# Designing a nanobody against D-ribose pyranase

The target is D-ribose pyranase from Clostridium perfringens.

Target sequence: MRKTSLLNSNISSVISKMGHTDMLAIGDCGLPIPKETERIDLALIKGVPGFIETLKAILEELQVEEVLIAKETEKVSPELFTKIKEIIKDTKITFISHEELKKELKDCKAVVRTGEQTPYANIILKSGVVF

Starting nanobody, numbered sequentially along its chain: QGQLVESGGGLVQPGGSLRLSCADAGDGLSGRKAAWYRQAPGKERELVARIFGSGRTNYADFVKGRFTISRDNAKSTLYLQMNSLKPEDTAMYYCARLSYAGGANNAGYWGQGTRVTVSA

A model of the two together, with the target as the first chain:
């Protein structure tokens, strides 16, 4: 029997408070997180937790209508980008520059930091209508 | 990828109760987003209830506390407990796996569903 439910209480707390269009970000270990934005730091060691497994766990609890992804993610890390597309399928993708993505972080409810080392492994999740 | 099989529908009087079940031989419901939908004759399929991986739930406004979605992870079975049934609840009921983004992920295949008929 496999269990894939999200166990992290800080992330679950943030998700439970998110309304329509609120944003949650997931980033690699190098993503600068604004001082004013809640930092949920999961990084344990290099590569742990990975970005993809973190994304999957969060998406089991968050209804998402749109994602923001840096143009650099597709160009520099195409294998990672392919995995992201398989996960989010029909979800609207808005491509922005990495510099614009960093600016958007101040408007996120939190940023989840992973141990991921792949360049530009970052995504902003915009919450959809709860019902 | 196993097919979902709905059961537990039937004919019931207004105010009665039914418990719908949805079985997944492939264990695809455990720890995943899932939902019940319904479709009345001549109407579009509509979401009734959703359950998240953690067991958190959402309900359509028309449910008004009368239905409860639940899941038994050990049996890979999704349930819909339907109480205080009304004639307007008459419909075919379907379960679905939900994609990570939250849309129904039945790959264009909704199965037969289970019929609920509420009449005096």

The structures and binding effects described here may be plausible, but all are computed and none is measured.

## CDR1 and CDR2

Q: How does G31R, in the binder's CDR1, compare with the starting design?

A: It is probably a poorer predicted binder, so the starting design stays. Binder G31 only grazes target E60, and with arginine there the complex cannot be modelled reliably. A long side chain may be hard to accommodate, but no dependable contacts confirm this.

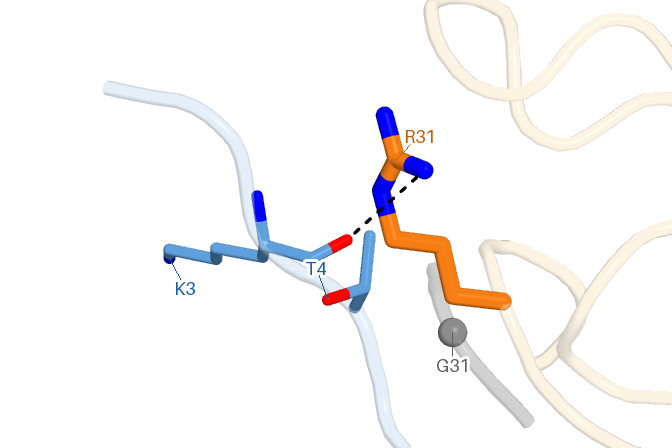
G31R with target K3 and T4, showing the old side chain in gray, the new one in orange and target residues in blue. Dashes in these pictures mark polar contacts in a single prediction; the text follows the consensus of the predictions, so the two can differ.

Q: What does the CDR2 mutation S54Q do?

A: It is predicted to strengthen binding and gives the best design so far. Serine hydrogen-bonds to target E61 through both backbone and side chain. Glutamine keeps the backbone bond, rests against target L6 and E61, and adds hydrogen bonds to target S12 and the L6 backbone. Its greater length apparently brings more polar partners within reach. Nearby, binder F52 gains contact with target L62 and Q63.

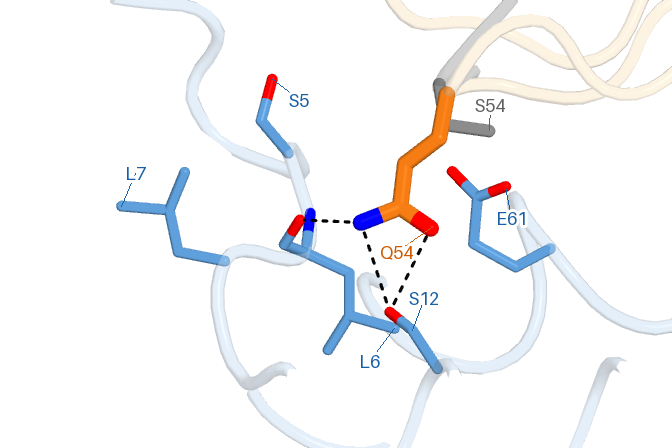
S54Q among target S5, L6, L7, S12 and E61.

Q: What happens with Y59W, also in CDR2?

A: The mutation is predicted to be neutral and is not kept. Tryptophan lies against target F131, which tyrosine only skims, and binder S30, K33 and R50 pick up contacts too. Extra contacts alone evidently do not guarantee a better prediction.

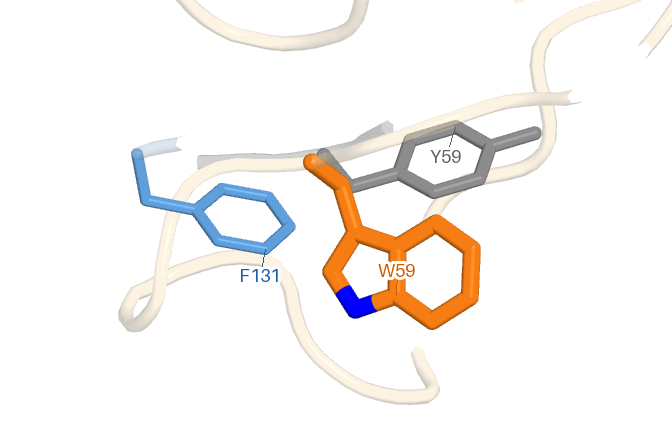
Y59W beside target F131.

## Across the three binding loops

Q: How does a candidate fare with G31R in CDR1 plus G102Q and G103L in CDR3?

A: It is predicted to bind much more weakly than the best design so far and is dropped. Beforehand, the backbone of binder G102 hydrogen-bonds to target T91, while the other two glycines make only glancing contact. Afterwards, no trustworthy binding mode emerges. Replacing three glycines adds bulk and restricts the backbone, and either effect could be responsible.

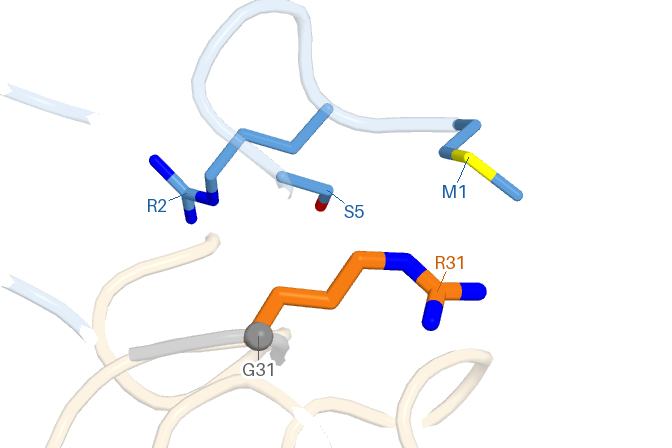
G31R with target M1, R2 and S5.

Q: What follows from one mutation in each CDR: K33R, G53A and A101S?

A: Predicted binding weakens greatly, and none is kept. Binder K33 hydrogen-bonds to the target backbone at L59 and L62, G53 bonds through its own backbone to target E60 and E61, and A101 nestles against target L59 and I88. The candidate cannot be placed with confidence. These sites may be too snug even for conservative changes, though the three effects cannot be separated.

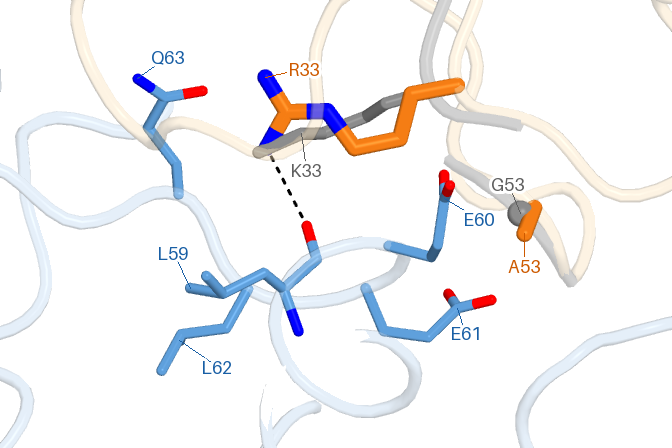
K33R and G53A along the target stretch from L59 to Q63.

Q: What about R50S in CDR2 with Y100E and G103H in CDR3?

A: The set is predicted to be strongly deleterious and is discarded. It removes binder R50, which hydrogen-bonds to the backbone of target V130, and Y100, which covers target K56, L59, E60 and I87. The new arrangement is uncertain, but glutamate plausibly suits neither the hydrophobic part of that patch nor the negative charge of E60.

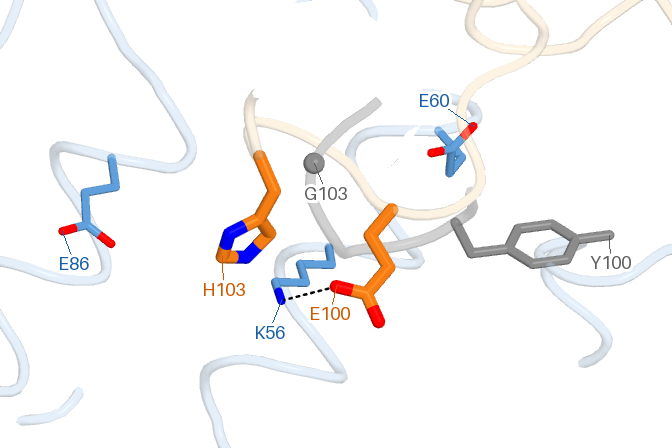
Y100E and G103H with target K56, E60 and E86, the old binder overlaid on the new pose.

Q: What is the effect of R32K in CDR1 together with F52T and Q54N in CDR2?

A: This candidate is a far poorer predicted binder and is set aside. In the best design so far, R32 forms a salt bridge with target E60, F52 lies over target E61, L62 and Q63, and Q54 reaches target L6 and S12. Each replacement is shorter and might fall short of those partners, although there is no reliable model of the new contacts.

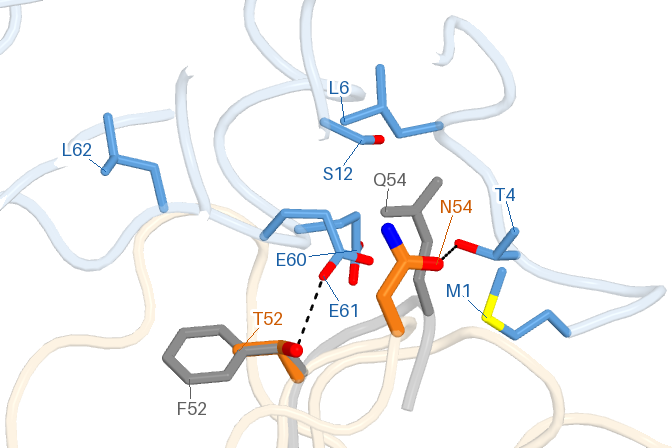
Q54N and F52T with target residues including L6, S12, E60, E61 and L62.

Q: How does the CDR1 mutation K33F do alone?

A: It is predicted to weaken binding sharply, so lysine stays. Phenylalanine cannot donate the hydrogen bonds that lysine makes to the target backbone at L59 and L62, and the candidate finds no convincing position on the target. This single change suggests that the site needs a slender, polar side chain.

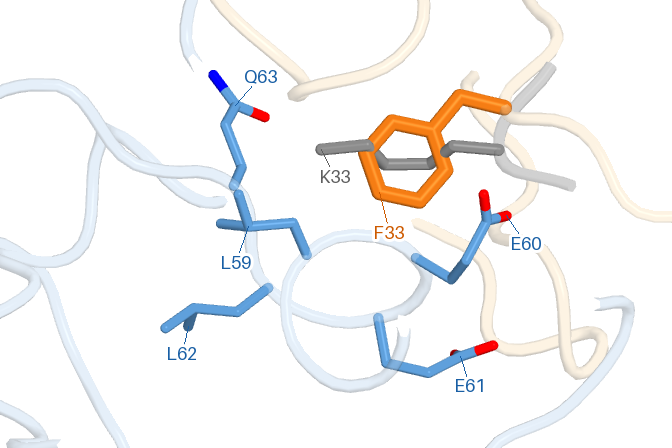
K33F with target L59, E60, E61, L62 and Q63.

## CDR3 and its surroundings

Q: What comes of A34V in CDR1 with S99A and G108D in CDR3?

A: The candidate is predicted to bind more tightly, and all three mutations join S54Q in the best design so far. Binder A99 settles against target K89, which serine hardly reaches. Binder N106 also gains contact with K89, and the G103 backbone bonds to target D90. Positions 34 and 108 have no lasting target contact before or after, but could influence loop shape, so the credit belongs to the group.

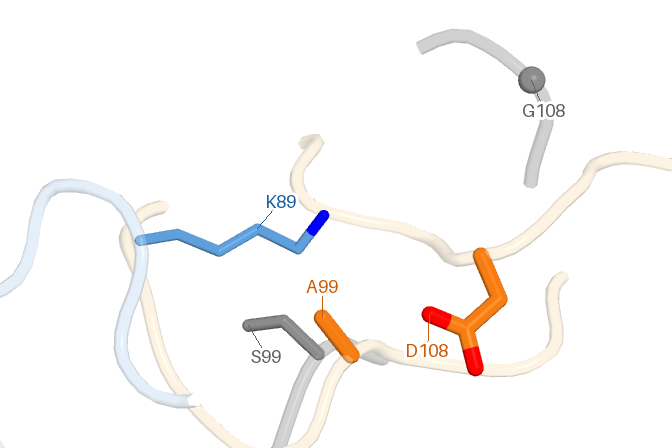
S99A and G108D with target K89.

Q: Where do the CDR3 mutations Y100L, G103P and N106S leave the design?

A: Predicted binding is essentially unchanged, and they are not adopted. Leucine retains tyrosine's contacts with target L59, E60 and I87 but not K56, while binder positions 103 and 106 lose their hydrogen bonds to target D90. Binder A101 gains hydrophobic contact with target L59 and V64, which may offset the losses.

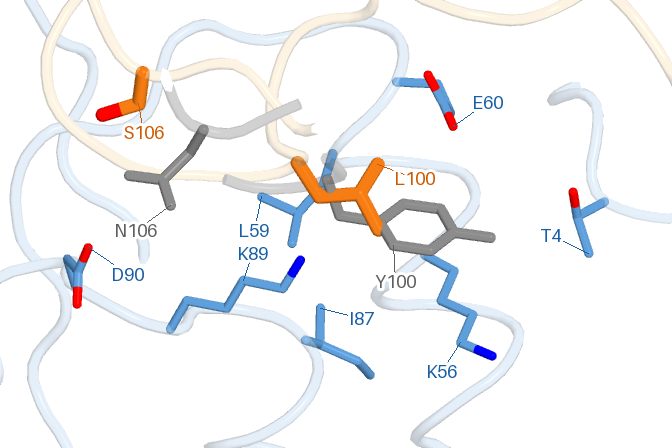
Y100L and N106S with target residues including K56, L59, E60, I87, K89 and D90.

Q: What does A99Y do in the same loop?

A: It is predicted to be deleterious, so alanine remains. Both side chains touch target K89, but with tyrosine, binder N106 loses its contact with K89 and G103 its bond to target D90. The larger ring may push the neighbouring loop out of place, at a cost that new contacts from binder K33 and R50 do not repay.

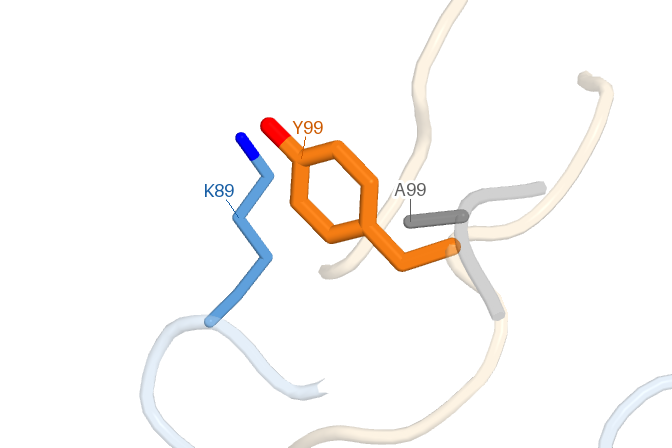
A99Y next to target K89.

Q: How does CDR3 respond to L98P, A104R and N106S?

A: The prediction is probably for weaker binding, and the candidate is not kept. Binder R104 reaches target V129, and CDR1 gains contacts with target R2. However, binder positions 99, 103 and 106 give up most of their hold on target K89 and D90. Position 98 makes no persistent target contact either way, though proline there could reshape the loop.

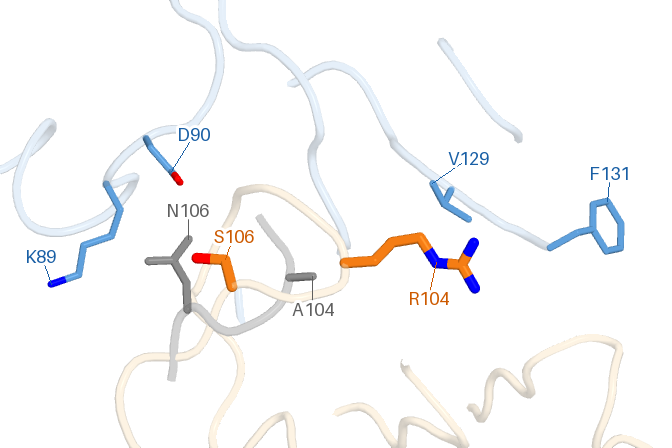
N106S and A104R with target K89, D90, V129 and F131.

## CDR2 and its partners in the other loops

Q: What happens when Q54S restores the starting residue in CDR2?

A: The reversion is predicted to bind more weakly, so glutamine stays. Serine still bonds to target E61 but loses L6 and S12, and binder F52 loses contact with target L62 and Q63. Although CDR1 gains contacts with target K3, the result mirrors S54Q and supports the value of glutamine's reach.

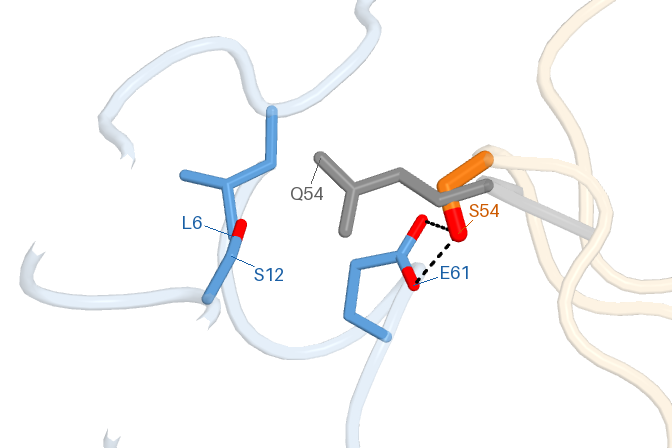
Q54S with target L6, S12 and E61.

Q: What results from G28I in CDR1, R50L in CDR2 and N106S in CDR3?

A: Together they are predicted to be beneficial, and this candidate becomes the best design so far. The contacts do not readily explain why. Binder position 28 still has no steady partner, L50 gives up arginine's hydrogen bond to target Q63 and only brushes V130, and S106 lets go of target K89 and D90. Binder F52 gains contact with V130, and the G102 backbone switches from target T91 to Q63. The loops may simply sit more comfortably, but no single mutation can be credited.

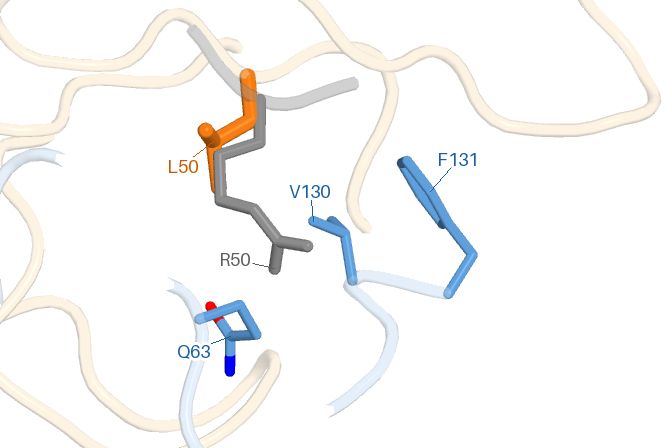
R50L with target Q63, V130 and F131.

Q: How does G31L in CDR1 combine with G53H and Q54H in CDR2?

A: Much weaker binding is predicted, and the mutations are dropped. Binder G31 and G53 both lie close to target S5 and E60, with G53 making backbone hydrogen bonds there. Bulky replacements may crowd this approach, and histidine may not reproduce Q54's bonds to target L6 and S12. The modelled complex is too uncertain to settle either idea.

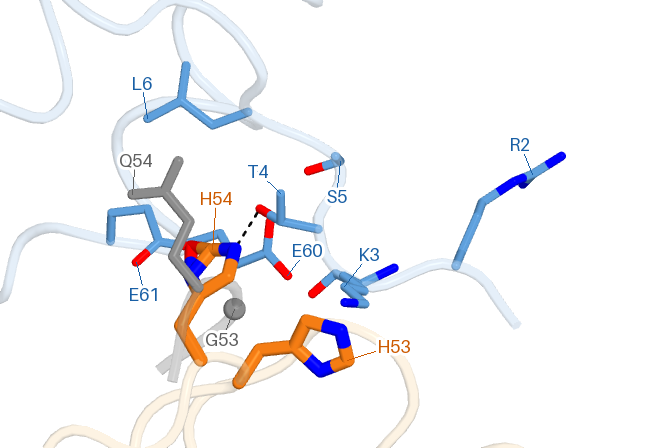
Q54H and G53H with target R2 through L6, E60 and E61.

Q: What do L50R and Q54S in CDR2 do alongside A104P in CDR3?

A: They make a far poorer predicted binder and are not carried forward. Binder R50 hydrogen-bonds to target Q63 and the V130 backbone, but F52 loses contact with both residues and N58 with V130. Binder S54 again misses target L6 and S12, while P104 scarcely meets target E65. Q54S probably contributes, given its result alone, but may not explain the whole drop.

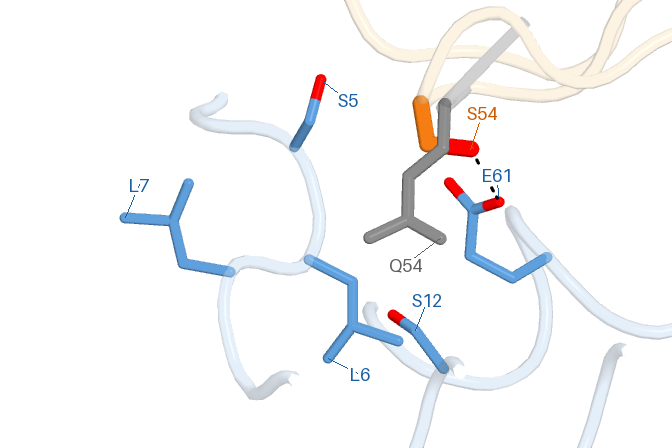
Q54S among target S5, L6, L7, S12 and E61.

Q: What is the outcome of G53L and Q54S in CDR2 with Y100L in CDR3?

A: The combination is predicted to weaken binding and is not kept. Binder L53 leans on target T4 and S5 but loses glycine's backbone hydrogen bonds to S5 and E60. Binder S54 forfeits target L6 and S12, and L100 no longer reaches target K56. The new packing seems not to make up for these losses.

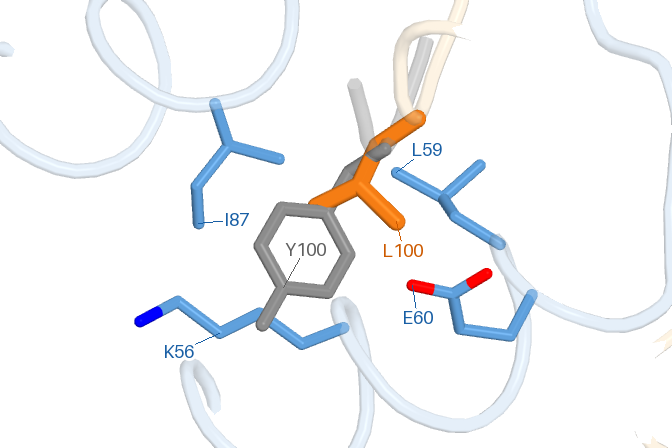
Y100L with target K56, L59, E60 and I87.

Q: How does the CDR3 mutation Y100I fare by itself?

A: It is predicted to bind much more weakly, so tyrosine stays. Isoleucine touches the same target residues, K56, L59, E60 and I87, so these contacts do not explain the drop. A side chain branched near the backbone may fit less well than a flat ring. Binder G53 also loses its backbone bond to target E61, suggesting a wider shift.

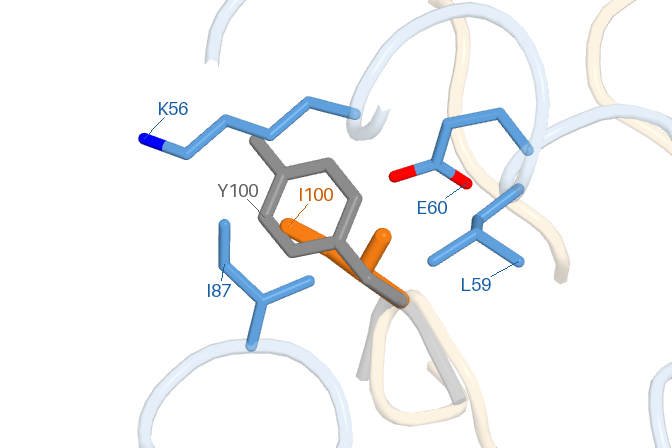
Y100I with target K56, L59, E60 and I87.

## The whole interface

The best design overall carries G28I, A34V, R50L, S54Q, S99A, N106S and G108D. It is predicted to bind much more tightly than the starting design, and its interface is modelled with moderate confidence.

Final sequence: QGQLVESGGGLVQPGGSLRLSCADAGDILSGRKVAWYRQAPGKERELVALIFGQGRTNYADFVKGRFTISRDNAKSTLYLQMNSLKPEDTAMYYCARLAYAGGANSADYWGQGTRVTVSA

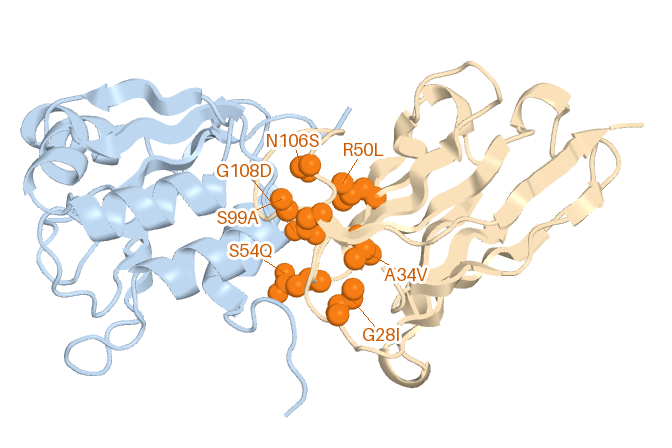
The final complex, with the target in pale blue, the binder in pale orange and side chains that differ from the start as orange spheres.

The predictions favor a binder centred on the target helix bearing L59, E60 and E61. In CDR1, that means keeping R32 for its salt bridge to E60 and K33 for hydrogen bonding to the target backbone. In CDR2, they favor glycine at 53, which bonds through its backbone, and glutamine at 54, which reaches target L6 and S12. Q54 is the best-supported gain, having been tested alone in both directions.

Packing surrounds this polar core. Binder F52 covers target E61, Q63 and V130, while binder L47, N58 and A60 meet target F131. In CDR3, the predictions favor alanine over tyrosine at 99, and tyrosine at 100 against target K56, L59, E60 and I87, although leucine at 100 is tolerated in one combination.

The clearest changes to avoid are K33F, Y100I, A99Y and Q54S, each predicted to weaken binding alone. Replacing the binder's glycines at 31 or 53 also looks unfavorable, though that evidence is tentative or comes from combined mutations. Added bulk and extra contacts are not enough in themselves, and the predictions favor preserving the close fit around target E60 and E61.